The starting design is a nanobody of 120 residues, modelled against a largely helical face of a thiamine-binding protein domain-containing protein from the fungal family Kickxellaceae.

Target sequence: MYVSGEIQIVPIGADVSFTRYIAKVKTILDASGLQHTMHDSGTNFQGDFALVTRVTEECMQSVMDNGAPRVLCYLKLGARTDKEYAKELPAAEKVKKYLDQQQQEQ

Starting nanobody: QVQLQESGGGLVQAGGSLRLSCAASGSGYSIIWEGWYRQAPGKEREFVAGIYRDDLINYADSVKGRFTISRDNDTVYLQMNSLKPEDTAVYYCAALAKSKSRTKTLELYWGQGTQVTVSS

Predicted starting complex, target first:
Amino acid sequence: MYVSGEIQIVPIGADVSFTRYIAKVKTILDASGLQHTMHDSGTNFQGDFALVTRVTEECMQSVMDNGAPRVLCYLKLGARTDKEYAKELPAAEKVKKYLDQQQQEQ
Amino acid sequence: QVQLQESGGGLVQAGGSLRLSCAASGSGYSIIWEGWYRQAPGKEREFVAGIYRDDLINYADSVKGRFTISRDNDTVYLQMNSLKPEDTAVYYCAALAKSKSRTKTLELYWGQGTQVTVSS
Repeated sequence: MYVSGEIQIVPIGADVSFTRYIAKVKTILDASGLQHTMHDSGTNFQGDFALVTRVTEECMQSVMDNGAPRVLCYLKLGARTDKEYAKELPAAEKVKKYLDQQQQEQ
Repeated sequence: QVQLQESGGGLVQAGGSLRLSCAASGSGYSIIWEGWYRQAPGKEREFVAGIYRDDLINYADSVKGRFTISRDNDTVYLQMNSLKPEDTAVYYCAALAKSKSRTKTLELYWGQGTQVTVSS
């Protein structure tokens, strides 16, 4: 099943830089080949459900391996059958282009 | 720590085939993922294919149906069929590996690269 969504990984009980944990998450995302865009509140993605769940597990395990005694994962998933996902444009970019076009027409 | 040795690159005509190999060596590490990236002149390095230790496989859309990744112990293969001129690049093997020490440091390792040239 091809899915899109957002993942947020939150280390709990760690007293070190959040940046170090995010760097490991980025490394795992990049290695997997999963289509993704990292931003301030998480990572948007598209891909096969099996790949997404594997990457999610690896990200959570990496955070705990690096010293966090707990990890919280917020995983939002969506799927659809009425059309194909856009491979290069996130939904936010589509909305921005629509709004920009309306301004020019006004 | 983890050392990757690529082989199998070369010059081939469009429509032809090549098989790349990547042998991993080193001790004190657990490899969880191996894969291939490529970099054409003037472009960023891009994902091609990857395989996890449990045989979960992912391909870039541009190579699906033409390339096949496989693994035999510590050697990963990329069978490249129906090659196109746009497949011309330096192909890099990569491995995501975790130290077996208490720190369990996860790092991404790269091979030296092997040139693939597809003539039209």

Residues are numbered sequentially along each chain, not by an antibody scheme. The binder's CDR1 residue Trp33 and framework residues Tyr37 and Phe47 meet the target from Asp30 to Gly33, where a helix ends. CDR2 lies against target Ala50, Leu51 and Arg54, while CDR3 covers target Thr27 and Ile28 and forms salt bridges with Lys24 and Asp65. All structures and outcomes here are computed, and none has been tested by experiment. Each trial is compared with the working design, the best found up to that point.

Trial 1 makes the swaps L56I+L96I. Leu56 in CDR2 rests against target Ala50, Leu51 and Arg54, while Leu96 in CDR3 only grazes target Thr27, Ile28 and Ala31. The variant is predicted to bind more weakly and is dropped. Ile56 keeps the same partners, Ile96 settles against target Ala31, and contacts are added elsewhere, so the contacts do not explain the loss.

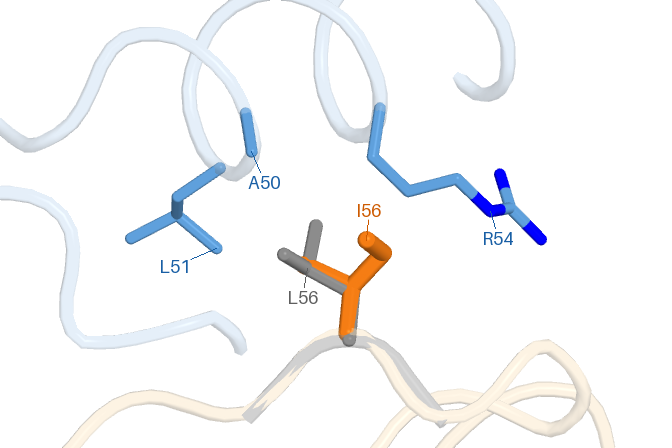
L56I beside target Ala50, Leu51 and Arg54, with the old binder laid onto the new pose, the old side chain gray, the new one orange and target residues blue. In every panel, a dashed line is a polar contact in that particular model; the text follows the consensus of the predictions, so the two can differ.

Trial 2, D54Y+L96M, pairs another change at Leu96 with the replacement of binder Asp54, which lightly brushes target Arg54. The modelled interaction gets much weaker, and the swaps are discarded. No reliable pose emerges. Removing a negative charge near an arginine may be costly, but the methionine could equally be responsible.

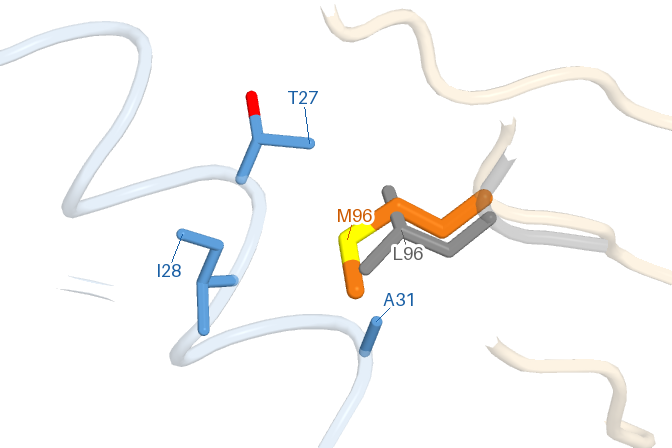
L96M with target Thr27, Ile28 and Ala31.

In trial 3, L56K+L96Y replaces the leucine that lies on target Ala50, Leu51 and Arg54 and the one that skims Thr27, Ile28 and Ala31. This is a far poorer predicted binder, and the starting design stays. Its placement is too uncertain for contacts to be read. Lysine would bring a positive charge to a mostly nonpolar patch beside target Arg54, and tyrosine may be too bulky, though the effects cannot be separated.

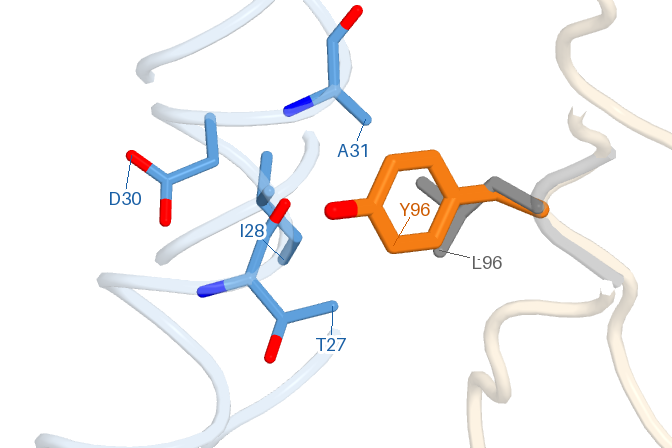
L96Y with target Thr27, Ile28, Asp30 and Ala31, the variant laid onto the earlier design's pose.

Trial 4 is the single swap K98E, at a CDR3 lysine that forms a salt bridge with target Asp65. The variant is predicted to bind more weakly and is set aside. Glu98 now sits close to that aspartate, so an attraction has probably become a repulsion.

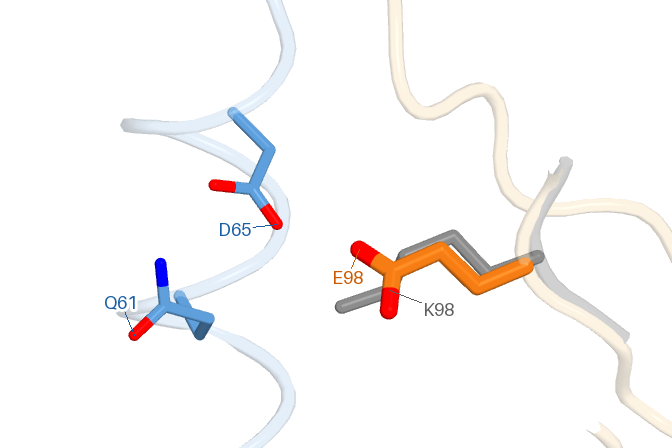
K98E with target Gln61 and Asp65.

Trial 5 combines Y52F+L106I. Tyr52 in CDR2 leans on target Arg54, and Leu106 in CDR3 touches target Ile28 while its backbone hydrogen-bonds to Lys24. The modelled interaction gets stronger, and the variant becomes the working design. Phe52 reaches target Leu51 as well as Arg54, and Ile106 retains the earlier contacts while also resting against Lys24. A ring without a hydroxyl plausibly suits the nonpolar surface around target Leu51, but either swap could account for the gain.

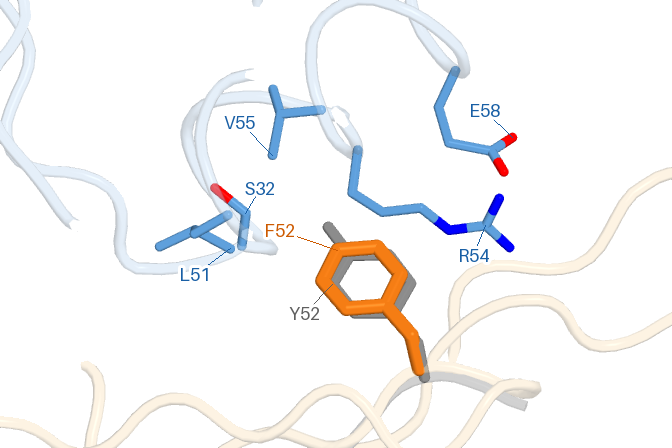
Y52F with target Ser32, Leu51, Arg54, Val55 and Glu58.

Trial 6, T105I+I106P, alters Thr105, which just reaches target Asn66, and Ile106, which engages target Lys24 and Ile28. The result is a poorer predicted binder and is not kept. Ile105 contacts target Lys24 and Asn66, while Pro106 lies against Ile28 and Ser62 without the backbone hydrogen bond. Binder Leu56 also loses target Arg54, and Leu96 loses target Ile28. Proline's rigid backbone may reshape the loop and shift the binder, although its effect is not isolated.

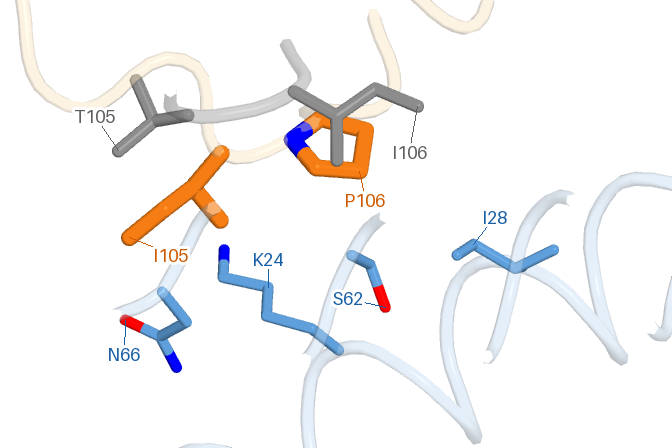
T105I+I106P with target Lys24, Ile28, Ser62 and Asn66.

Trial 7 applies R53D+D55G to CDR2 residues that have no consistent contact with the target. The variant is predicted to bind more tightly, and both swaps enter the working design. Asp53 forms a salt bridge with target Arg54, while Gly55 stays out of contact. Binder Lys98 also gains a bridge to target Glu58. Turning a positive charge negative beside the arginine is the likeliest reason, though glycine may help the loop to turn.

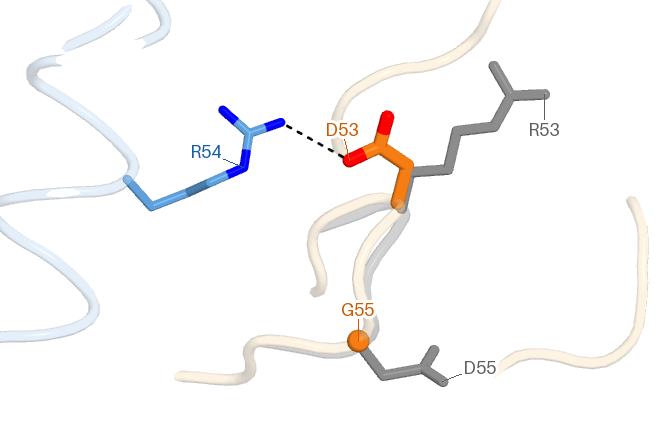
R53D+D55G with target Arg54.

Trial 8 tests L56I+L96F. Leu56 still covers target Ala50, Leu51 and Arg54, and Leu96 now touches target Ala31. The modelled interaction becomes much weaker, so both leucines remain. Phe96 contacts target Ile28 and Ala31, but Ile56 and binder Phe52 both lose target Leu51. The larger ring or the differently branched isoleucine may disturb how CDR2 sits on that patch.

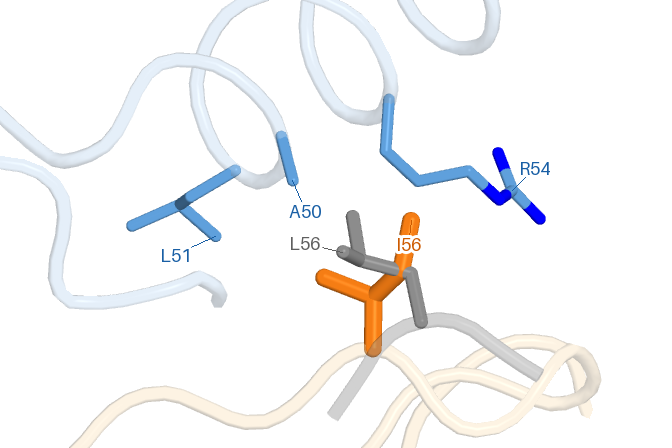
L56I with target Ala50, Leu51 and Arg54.

In trial 9, W33I replaces the CDR1 tryptophan that rests on target Ala31. The variant is a better predicted binder and is carried forward. Ile33 touches target Ala31 and Ser32, binder Phe52 extends to target Ser32 and Val55, and binder Asn58 gains a hydrogen bond to the backbone of target Gly33. Although CDR3 gives up some packing, a smaller aliphatic side chain seems to let the neighbouring residues settle around the end of the helix.

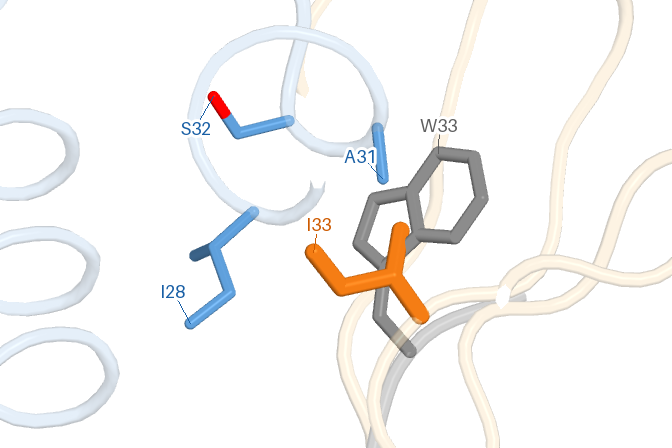
W33I with target Ile28, Ala31 and Ser32.

Trial 10, I33L, exchanges that isoleucine, which lies on target Ala31 and Ser32, for its isomer. Predicted binding is essentially unchanged, and Ile33 stays. Leu33 has the same partners, although binder Tyr37 and Phe52 lose some of their contacts. Size and nonpolar character appear to matter more here than branching.

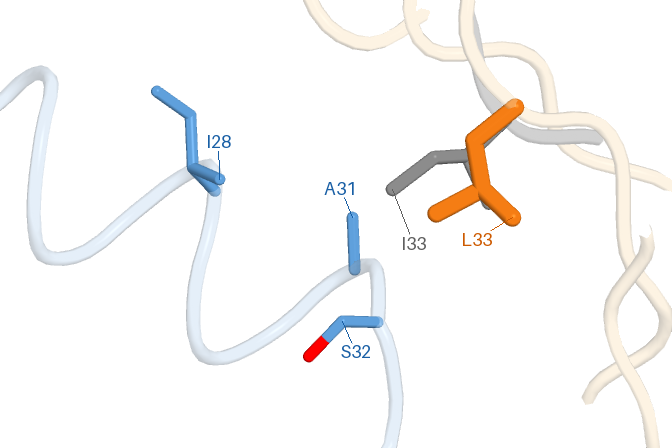
I33L with target Ile28, Ala31 and Ser32.

Trial 11 introduces T103K at a CDR3 threonine in marginal contact with target Asp65. The modelled interaction is about as strong as before, and the swap is not adopted. Lys103 remains just as peripheral and forms no salt bridge, which suggests that an opposite charge offers little unless it is held near its partner.

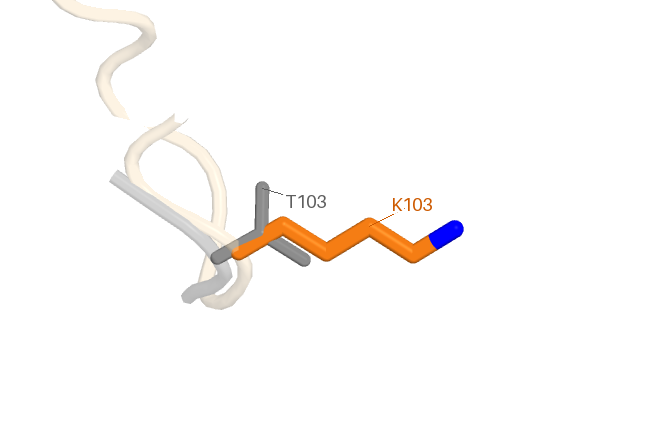
T103K, with no target residue close enough to be drawn.

Trial 12, E107Y+L108R, replaces Glu107, which is salt-bridged to target Lys24, and Leu108, which skims target Thr27 and Ala31. The variant is a comparable predicted binder, leaving the working design as it is. Tyr107 finds no lasting partner and binder Ile106 loses its backbone hydrogen bond, but Arg108 lies along target Thr27, Asp30 and Ala31. The new packing may offset the losses, or the polar links to target Lys24 may contribute little.

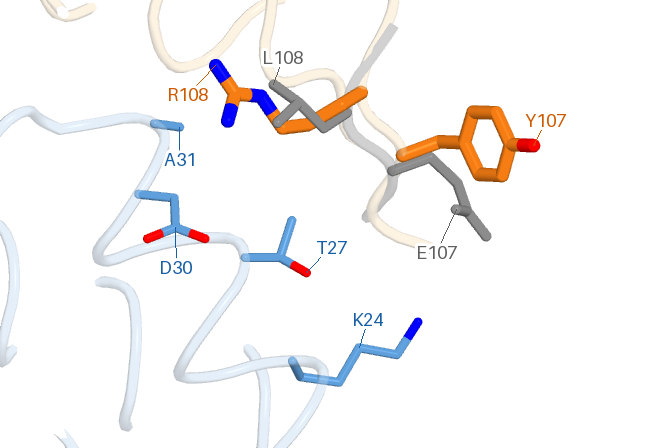
E107Y+L108R with target Lys24, Thr27, Asp30 and Ala31.

Trial 13 makes T105D+E107K, changing the threonine that now brushes target Lys24 and the glutamate that pairs with it. Predicted binding hardly moves, and neither swap is retained. Asp105 takes over the salt bridge, while Lys107 makes no persistent contact. The target lysine can apparently accept an acidic partner from either position.

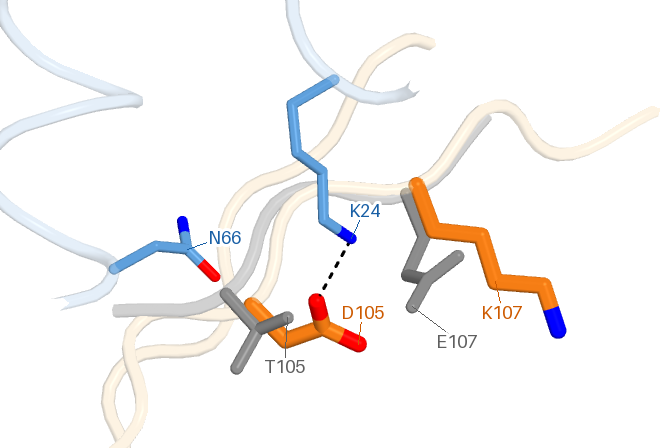
T105D+E107K with target Lys24 and Asn66.

In trial 14, I106Y replaces the isoleucine that touches target Lys24 and Ile28 and bonds to Lys24 through its backbone. The modelled interaction holds roughly level, so Ile106 is kept. Tyr106 leaves the lysine, lies against target Ile28, Glu58 and Ser62, and hydrogen-bonds to Glu58 and Asp65. Binder Lys98 meanwhile loses its bridge to target Glu58. One set of interactions seems to be traded for another of similar worth.

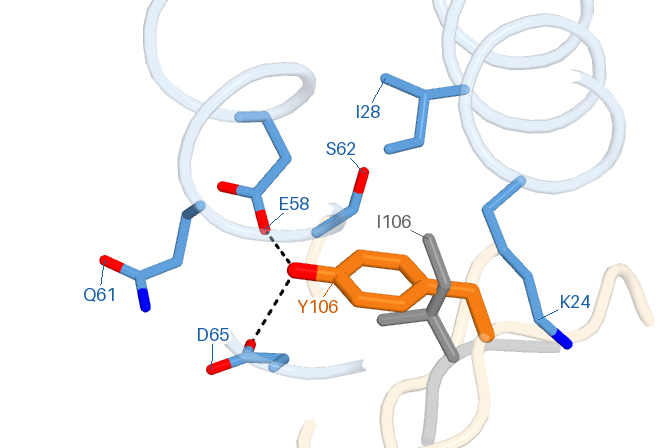
I106Y with target Lys24, Ile28, Glu58, Gln61, Ser62 and Asp65.

Trial 15 pairs I32Y+L56V. Ile32 in CDR1 touches target Glu58, and Leu56 spans target Ala50, Leu51 and Arg54. The variant is predicted to bind far more weakly and is dropped. Tyr32 still meets target Glu58, but Val56 no longer reaches Ala50, and binder Phe52 loses target Val55. Valine may be too short to cover the patch, although the tyrosine could share the blame.

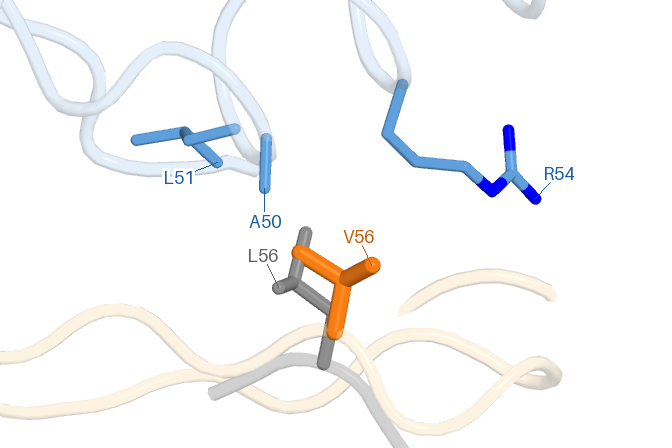
L56V with target Ala50, Leu51 and Arg54.

Trial 16, F52D+L56V, shortens the same leucine and replaces Phe52, which contacts target Ser32, Leu51, Arg54 and Val55. The result is a much poorer predicted binder and is not carried forward. The model cannot place it with confidence. Both swaps take nonpolar surface away from target Leu51, and a carboxylate probably suits that setting badly even with Arg54 nearby.

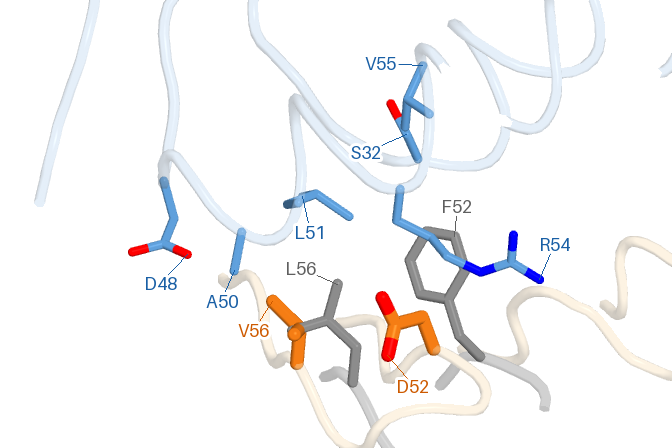
F52D+L56V with target Ser32, Asp48, Ala50, Leu51, Arg54 and Val55.

The best design overall is the one from trial 9, carrying W33I+Y52F+R53D+D55G+L106I. It is predicted to bind far more tightly than the starting design, and its interface is modelled with confidence.

Final nanobody: QVQLQESGGGLVQAGGSLRLSCAASGSGYSIIIEGWYRQAPGKEREFVAGIFDDGLINYADSVKGRFTISRDNDTVYLQMNSLKPEDTAVYYCAALAKSKSRTKTIELYWGQGTQVTVSS

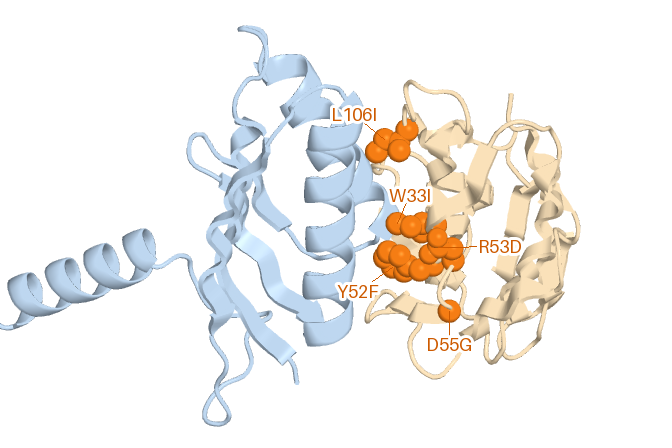
The whole final complex, with the target pale blue, the binder pale orange and side chains that differ from the start shown as orange spheres.

Against this target, the predictions favor nonpolar cover for the patch formed by Ala50, Leu51 and Val55, supplied by binder Phe52 and Leu56. They favor a medium-sized aliphatic residue at binder position 33, isoleucine or leucine, against target Ala31 and Ser32, and leucine at binder position 96 against target Ile28 and Ala31. Binder Tyr37 and Asn58 hydrogen-bond to the target backbone at the end of that helix and Phe47 rests beside it, though these residues are never varied.

Around this core, the predictions favor complementary charges, with binder Asp53 and Asp54 facing target Arg54 and binder Lys98 facing target Glu58 and Asp65. Binder positions 103 and 105 to 108 are more tolerant, and position 106 accepts isoleucine or tyrosine. The clearest thing to avoid is an acidic residue at binder position 98. Aspartate at 52, proline at 106 and every replacement tried for Leu56 or Leu96 also appear only in poorer predicted binders, but always alongside another swap, so their individual costs remain uncertain.